User: What is the target, and where does the binder sit?

Advisor: It is an MpsC domain-containing protein from Nitrospira. The site is mostly helical, with nonpolar side chains among polar and charged ones. Every structure and binding verdict here comes from computation, with nothing measured.

User: The target sequence is: MAQARNKADIEYAVMLAILNFHTEFMKSNYAHVRVQMSPDEIDVTLTRQGSVPAEMRLARSEEGCALLRQVHEAMFVSCEDILRERIEPVVERKVREMVTTLDPLSGQSRIAIRF

The starting minibinder is: MEEALKKLLKGFSETYVDILENVFETLEKFLKEELGKEVEIEVDEDGTLYIIEDGELYISENADPMKIAQYIGLKAEGYSPEEIEELLNEN

The two are predicted to dock like this:
Amino acid sequence: MAQARNKADIEYAVMLAILNFHTEFMKSNYAHVRVQMSPDEIDVTLTRQGSVPAEMRLARSEEGCALLRQVHEAMFVSCEDILRERIEPVVERKVREMVTTLDPLSGQSRIAIRF
Amino acid sequence: MEEALKKLLKGFSETYVDILENVFETLEKFLKEELGKEVEIEVDEDGTLYIIEDGELYISENADPMKIAQYIGLKAEGYSPEEIEELLNEN
């Protein structure tokens, strides 16, 4: 039953859920989302298309980077249950933990989804 | 603040209001702990955000949490409102 949906189909569905989640709640539109499944984890890498001048200016200092990372994490924590509810049916597994990080200089974001 | 945010964002989900409240609390904590600034963030009836310290800072953004954080962060680094609007501008 679960194998009727191959790994690539599941990764694609997760990618769509991640994109829609970020557009709706994180106010971010990423150009590229990579989803890599392993037995106990899904690693998501999100890459923004283009620069955001205000973010790049803030990322010139440690304080600016910390601000951007802390706000990113606060936004994610506030709505991560919604993402969990969208991911669990697709992967047909319970999600134990989700952790997000932001690299303000590159604009790359990561999500680790652990089972 | 919660009632003002709900009034401002009545077209938005309760989750989004929660996001904004958490972001504002994070910003207030960051400004206090990292920069030594005691601030309160308030929203008026027109949706203008105020950061109250020894004066007022007007943020004319709609409820975009990351842009609000960018504005406040740049203001704390000493940029003028005009400079900040240019950095946030998409035109």

What happens with D to E at position 64, P to F at position 65 and Y to W at position 79?

Advisor: This candidate is a far poorer predicted binder, with no reliable placement. Originally, loop residue D64 grazes target K27, P65 in helix 3 meets target M75, and loop residue Y79 hydrogen-bonds to target R57. The larger rings may fit badly, but no mutation is isolated.

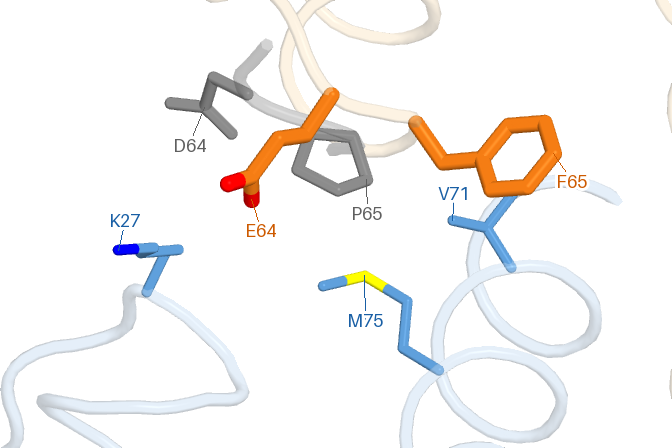
Binder positions 64 (D to E) and 65 (P to F) near target K27, V71 and M75, with old side chains gray, new ones orange and the target blue. Here and below, any dashes link polar atoms that lie close in one sampled model; a bond that most other predictions lack is treated as absent in the text.

User: And A to N at position 69, in helix 3?

Advisor: That is predicted to be very harmful. Alanine rests against target V71, while the asparagine version has no dependable pose. A larger, polar group probably suits this nonpolar spot poorly.

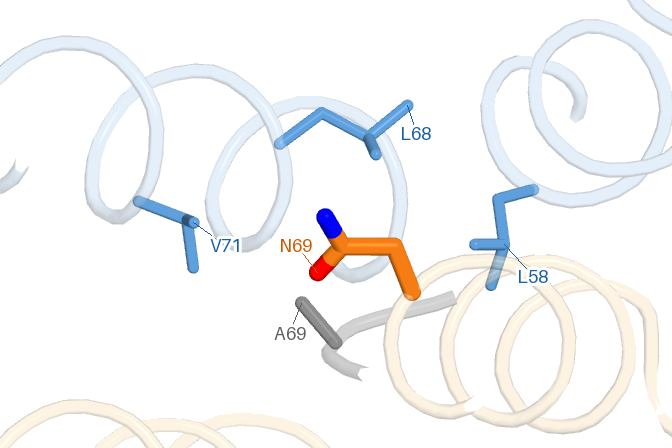
A to N at position 69, overlaid on the earlier pose, near target L58, L68 and V71.

User: What about T to I at position 15, I to M at position 19 and L to R at position 74?

Advisor: Together they make a much poorer predicted binder. In helix 2, T15 and I19 cover target F25 and C79; in helix 3, L74 lies against target A54, R57 and L58. Arginine might repel R57, but without a trustworthy pose the cause stays open.

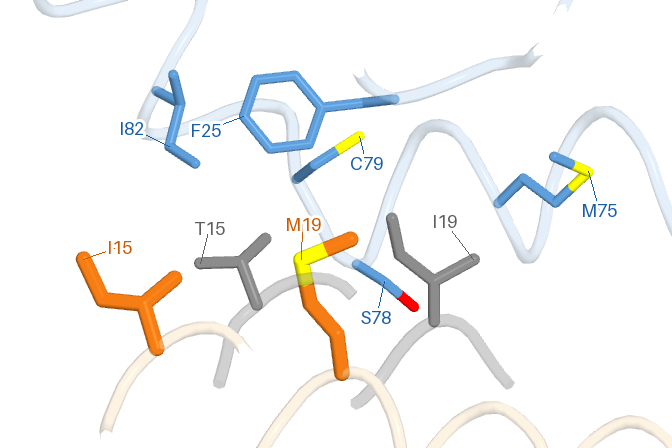
Positions 15 (T to I) and 19 (I to M), overlaid on the earlier pose, near target F25, C79 and I82.

User: I to L at position 19, L to I at position 87 and L to P at position 88?

Advisor: The set is predicted to be severely harmful, leaving the placement uncertain. Both original leucines, in helix 4, touch target A54. Proline could disrupt that helix, though the other mutations may contribute.

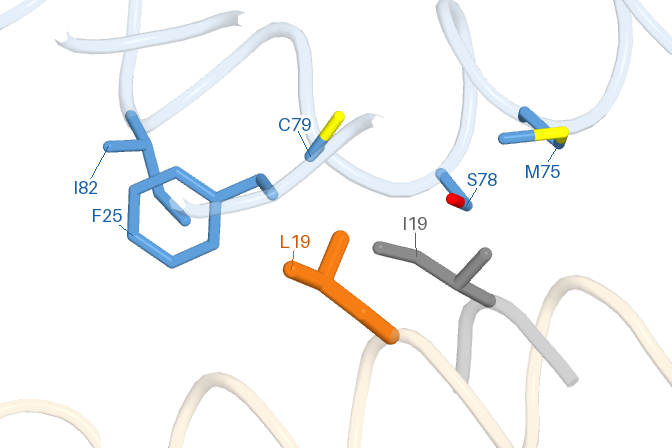
I to L at position 19, near target F25, M75 and C79.

User: I to S at position 19, with D to E at position 64?

Advisor: This is a poorer predicted binder. Serine gives up isoleucine's contacts with target F25 and M75 and only brushes S78 and C79. E64 now rests on target K27, but the lost nonpolar cover plausibly matters more.

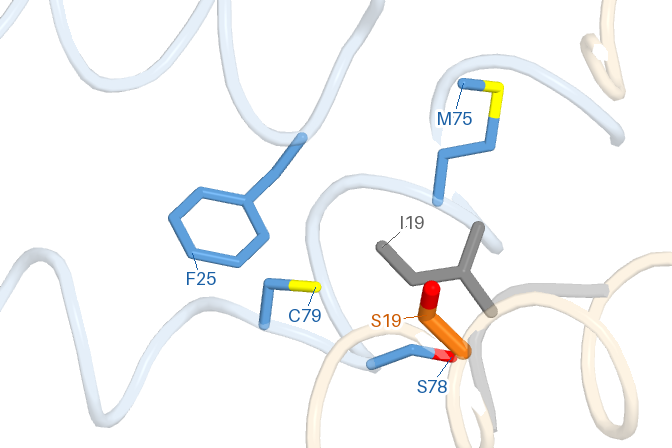
I to S at position 19, near target F25, M75, S78 and C79.

User: L to S at position 74 alone?

Advisor: It is predicted to be very harmful, and no convincing pose emerges. A small polar serine presumably cannot replace leucine's packing against target A54, R57 and L58.

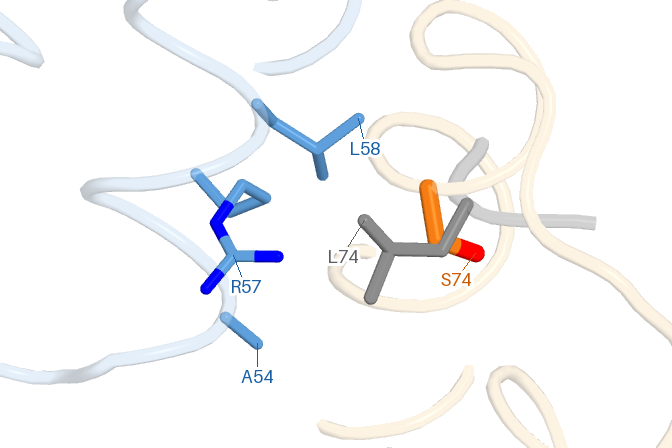
L to S at position 74, overlaid on the earlier pose, near target A54, R57 and L58.

User: D to E at position 64, with Q to M at position 70?

Advisor: The pair is predicted to be helpful and gives a new working design. In helix 3, glutamine touches target A54 and L58 and hydrogen-bonds to E55; methionine lies along V52, A54 and E55. E64 makes no lasting contact, so nonpolar packing at 70 is the likelier, though unisolated, explanation.

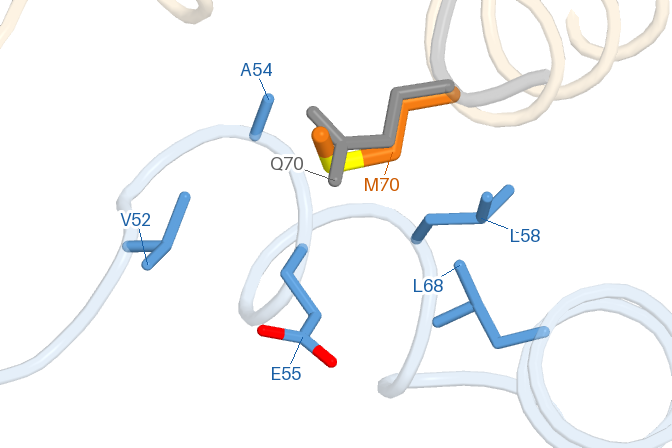
Q to M at position 70, near target V52, A54, E55 and L58.

User: I to V at position 19?

Advisor: The result is a poorer predicted binder. The shorter valine touches target M75, S78 and C79 but loses F25, and binder L35 loses target E63. Either loss might matter in this setting.

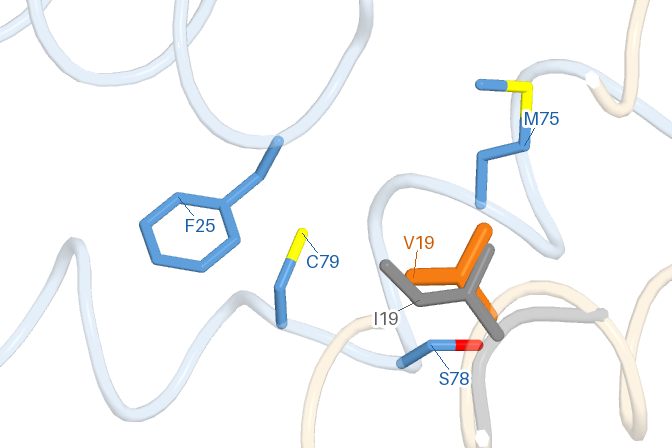
I to V at position 19, near target F25, M75, S78 and C79.

User: E to Q at position 90, in the tail?

Advisor: Removing that charge is predicted to be harmful. Both side chains touch target P53, so local contacts don't explain it, although binder F30 loses target E63.

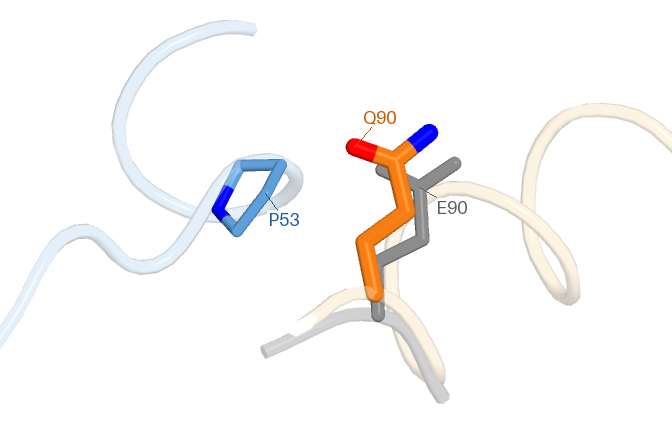
E to Q at position 90, beside target P53.

User: L to A at position 74, with Y to P at position 79?

Advisor: This candidate is a far poorer predicted binder, lacking a credible pose. It removes the leucine covering target L58 and the tyrosine bonded to target R57, probably stripping too much from one patch.

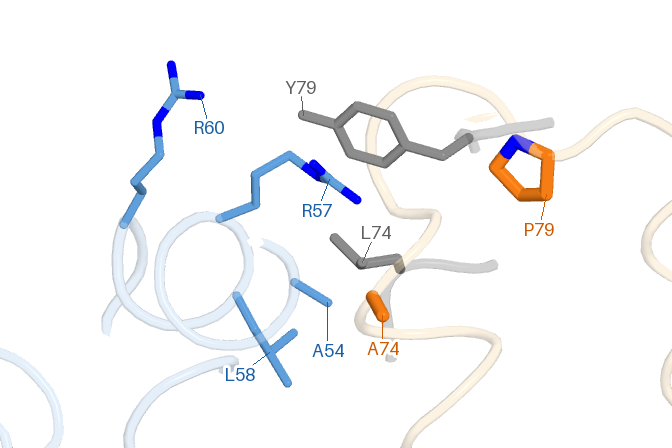
Positions 74 (L to A) and 79 (Y to P), near target A54, R57 and L58.

User: E to D at position 64, M to L at position 70 and E to D at position 90?

Advisor: These are predicted to be harmful together. Leucine trades target V52 for L58 and L68, position 64 stays clear, and 90 keeps target P53. Binder N22 also loses its hydrogen bond to the target A74 backbone. No single cause stands out.

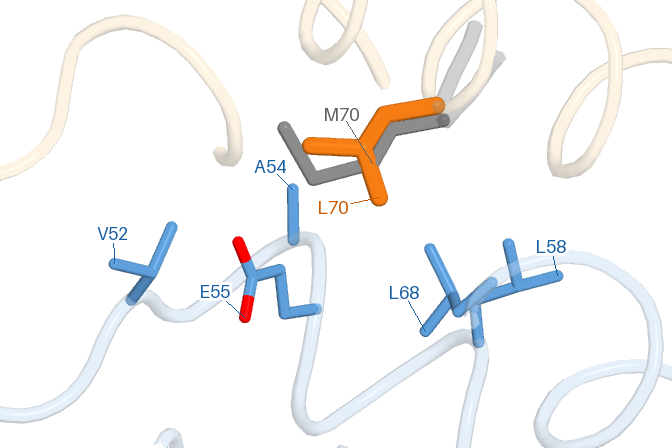
M to L at position 70, near target V52, L58 and L68.

User: F to Y at position 12, L to F at position 27 and N to S at position 91?

Advisor: They give a poorer predicted binder. Loop residue Y12 newly skims target K27, binder F27 in helix 2 keeps leucine's contacts with target L67 and V71, and terminal S91 loses faint contacts with target S51 and P53. These modest shifts leave the decline unexplained.

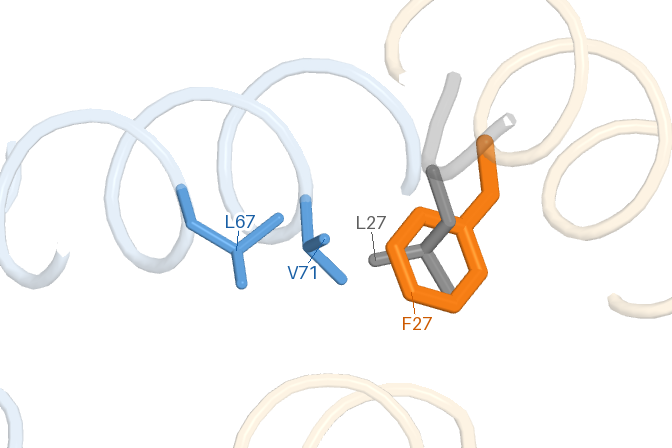
L to F at position 27, near target L67 and V71.

User: L to Y at position 74, with Y to Q at position 79?

Advisor: The combination is predicted to be highly harmful, with no reliable pose. Both original residues lie against target R57. Since smaller and larger replacements at 74 all accompany steep declines, leucine's particular fit seems important.

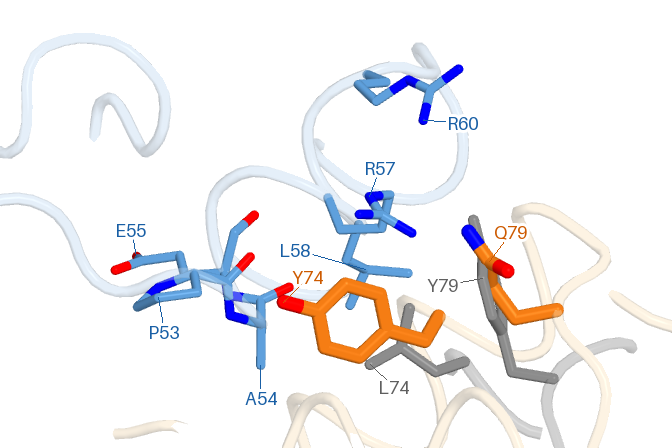
Positions 74 (L to Y) and 79 (Y to Q), overlaid on the earlier pose, near target A54, R57 and L58.

User: I to V at position 19, L to I at position 27 and L to Y at position 35?

Advisor: This is a better predicted binder and becomes the working design. Within helix 2, V19 loses target F25, I27 keeps target V71 but loses L67, and Y35 takes over leucine's contact with target E63. Binder M66 trades target H72 for L68. Valine alone is predicted to be harmful, so the gain probably depends on one or both companions.

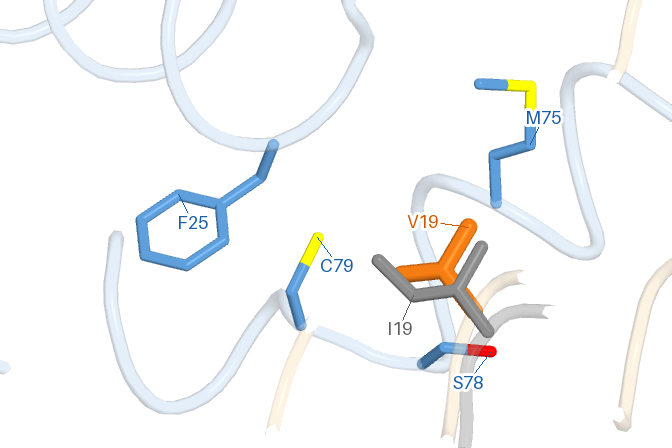
I to V at position 19, near target F25, M75 and S78.

User: E to T at position 77, in helix 3?

Advisor: It is predicted to be harmless, with no clear gain, and is not kept. Threonine loses glutamate's hydrogen bond to target S61, suggesting that bond contributes little.

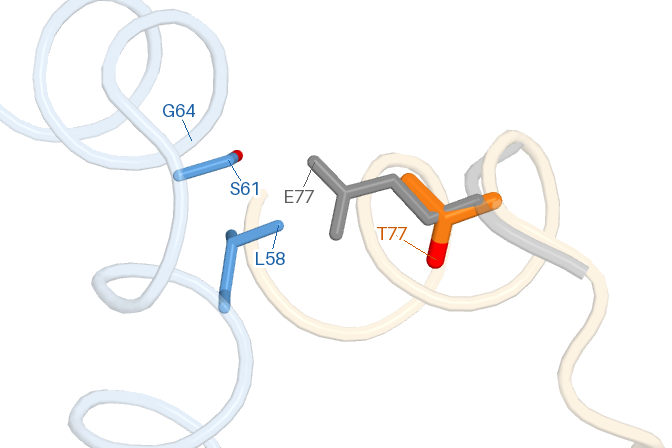
E to T at position 77, near target L58, S61 and G64.

User: A to G at position 69, with L to D at position 87?

Advisor: This pair is predicted to be harmless, and the working design stands. Glycine loses target V71 and only grazes L58 and L67. D87 keeps target P53 and A54, adding a backbone hydrogen bond with A54 and a salt bridge with R57. Gains and losses may cancel.

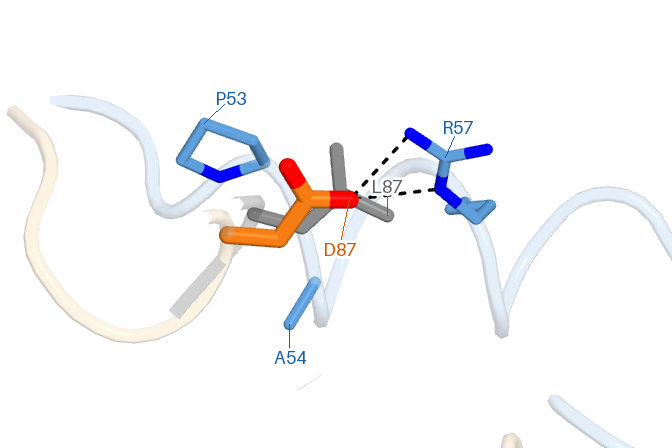
L to D at position 87, near target P53, A54 and R57.

User: V to I at position 23, M to L at position 70 and G to A at position 73?

Advisor: That yields a much poorer predicted binder. I23 in helix 2 shifts from target V71 to M75, L70 swaps target V52 for L58, and A73 in helix 3 presses closer to L58. Binder T15 loses target F25 and I82, and binder Y16 loses K27, so added bulk may be displacing helix 2.

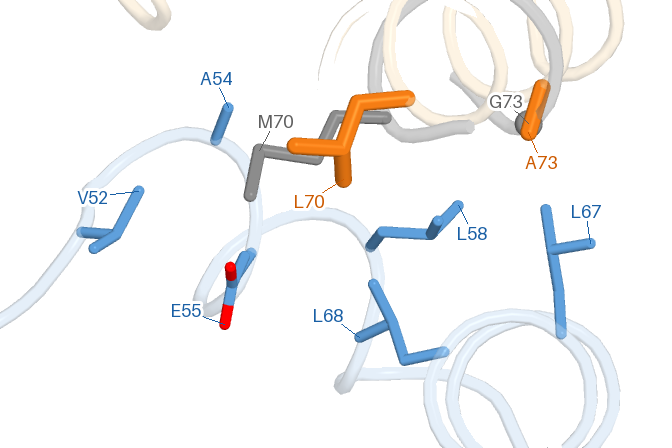
Positions 70 (M to L) and 73 (G to A), near target V52, L58 and L67.

User: V to A at position 23?

Advisor: This mutation is predicted to be helpful and is kept. Valine sits against target V71, whereas alanine only brushes V71 and M75. Binder L31 gains target L67, binder M66 regains H72, and binder A69 moves from V71 to L67. The smaller side chain may let its neighbors settle closer.

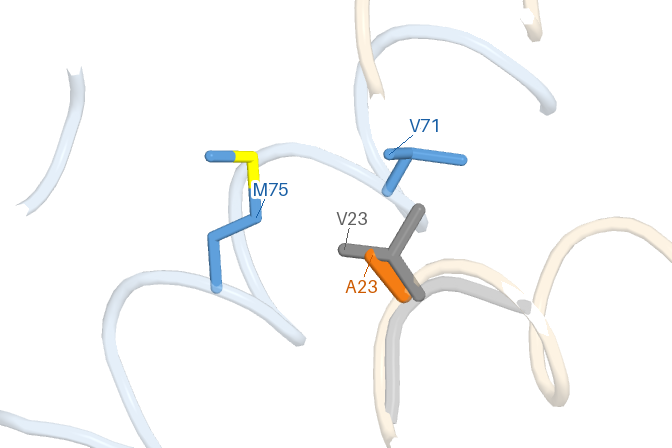
V to A at position 23, near target V71 and M75.

User: Which design is best overall?

Advisor: That last candidate, a far better predicted binder than the start, with a confidently modelled interface. It carries V19, A23, I27, Y35, E64 and M70.

Its sequence is: MEEALKKLLKGFSETYVDVLENAFETIEKFLKEEYGKEVEIEVDEDGTLYIIEDGELYISENAEPMKIAMYIGLKAEGYSPEEIEELLNEN

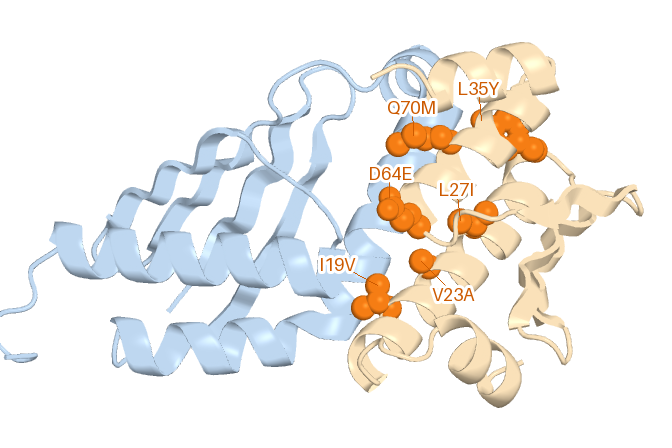
The final complex, with the target pale blue, the binder pale orange and side chains that differ from the start as orange spheres.

User: What does this target want from a binder?

Advisor: The predictions favor closely fitted, largely nonpolar packing. Binder T15, Y16 and a branched nonpolar residue at 19 cover the patch around target F25 and M75. Binder I27, F30, L31 and M66 line the target helix bearing L67 and V71, with small residues favored at 23 and 69. Methionine at 70 and leucine at 74 cover the stretch from target V52 to L58, flanked by binder Y79, L87 and L88.

In the final model, binder N22 hydrogen-bonds to target S78 and the A74 backbone, and Y35 to the target G64 backbone. Binder E77's hydrogen bond looks dispensable.

The predictions argue against serine at 74, asparagine at 69 and glutamine at 90. Less certainly, because they come in combinations, they disfavor other replacements at 74, serine at 19, proline at 88 and extra bulk at 23 and 73.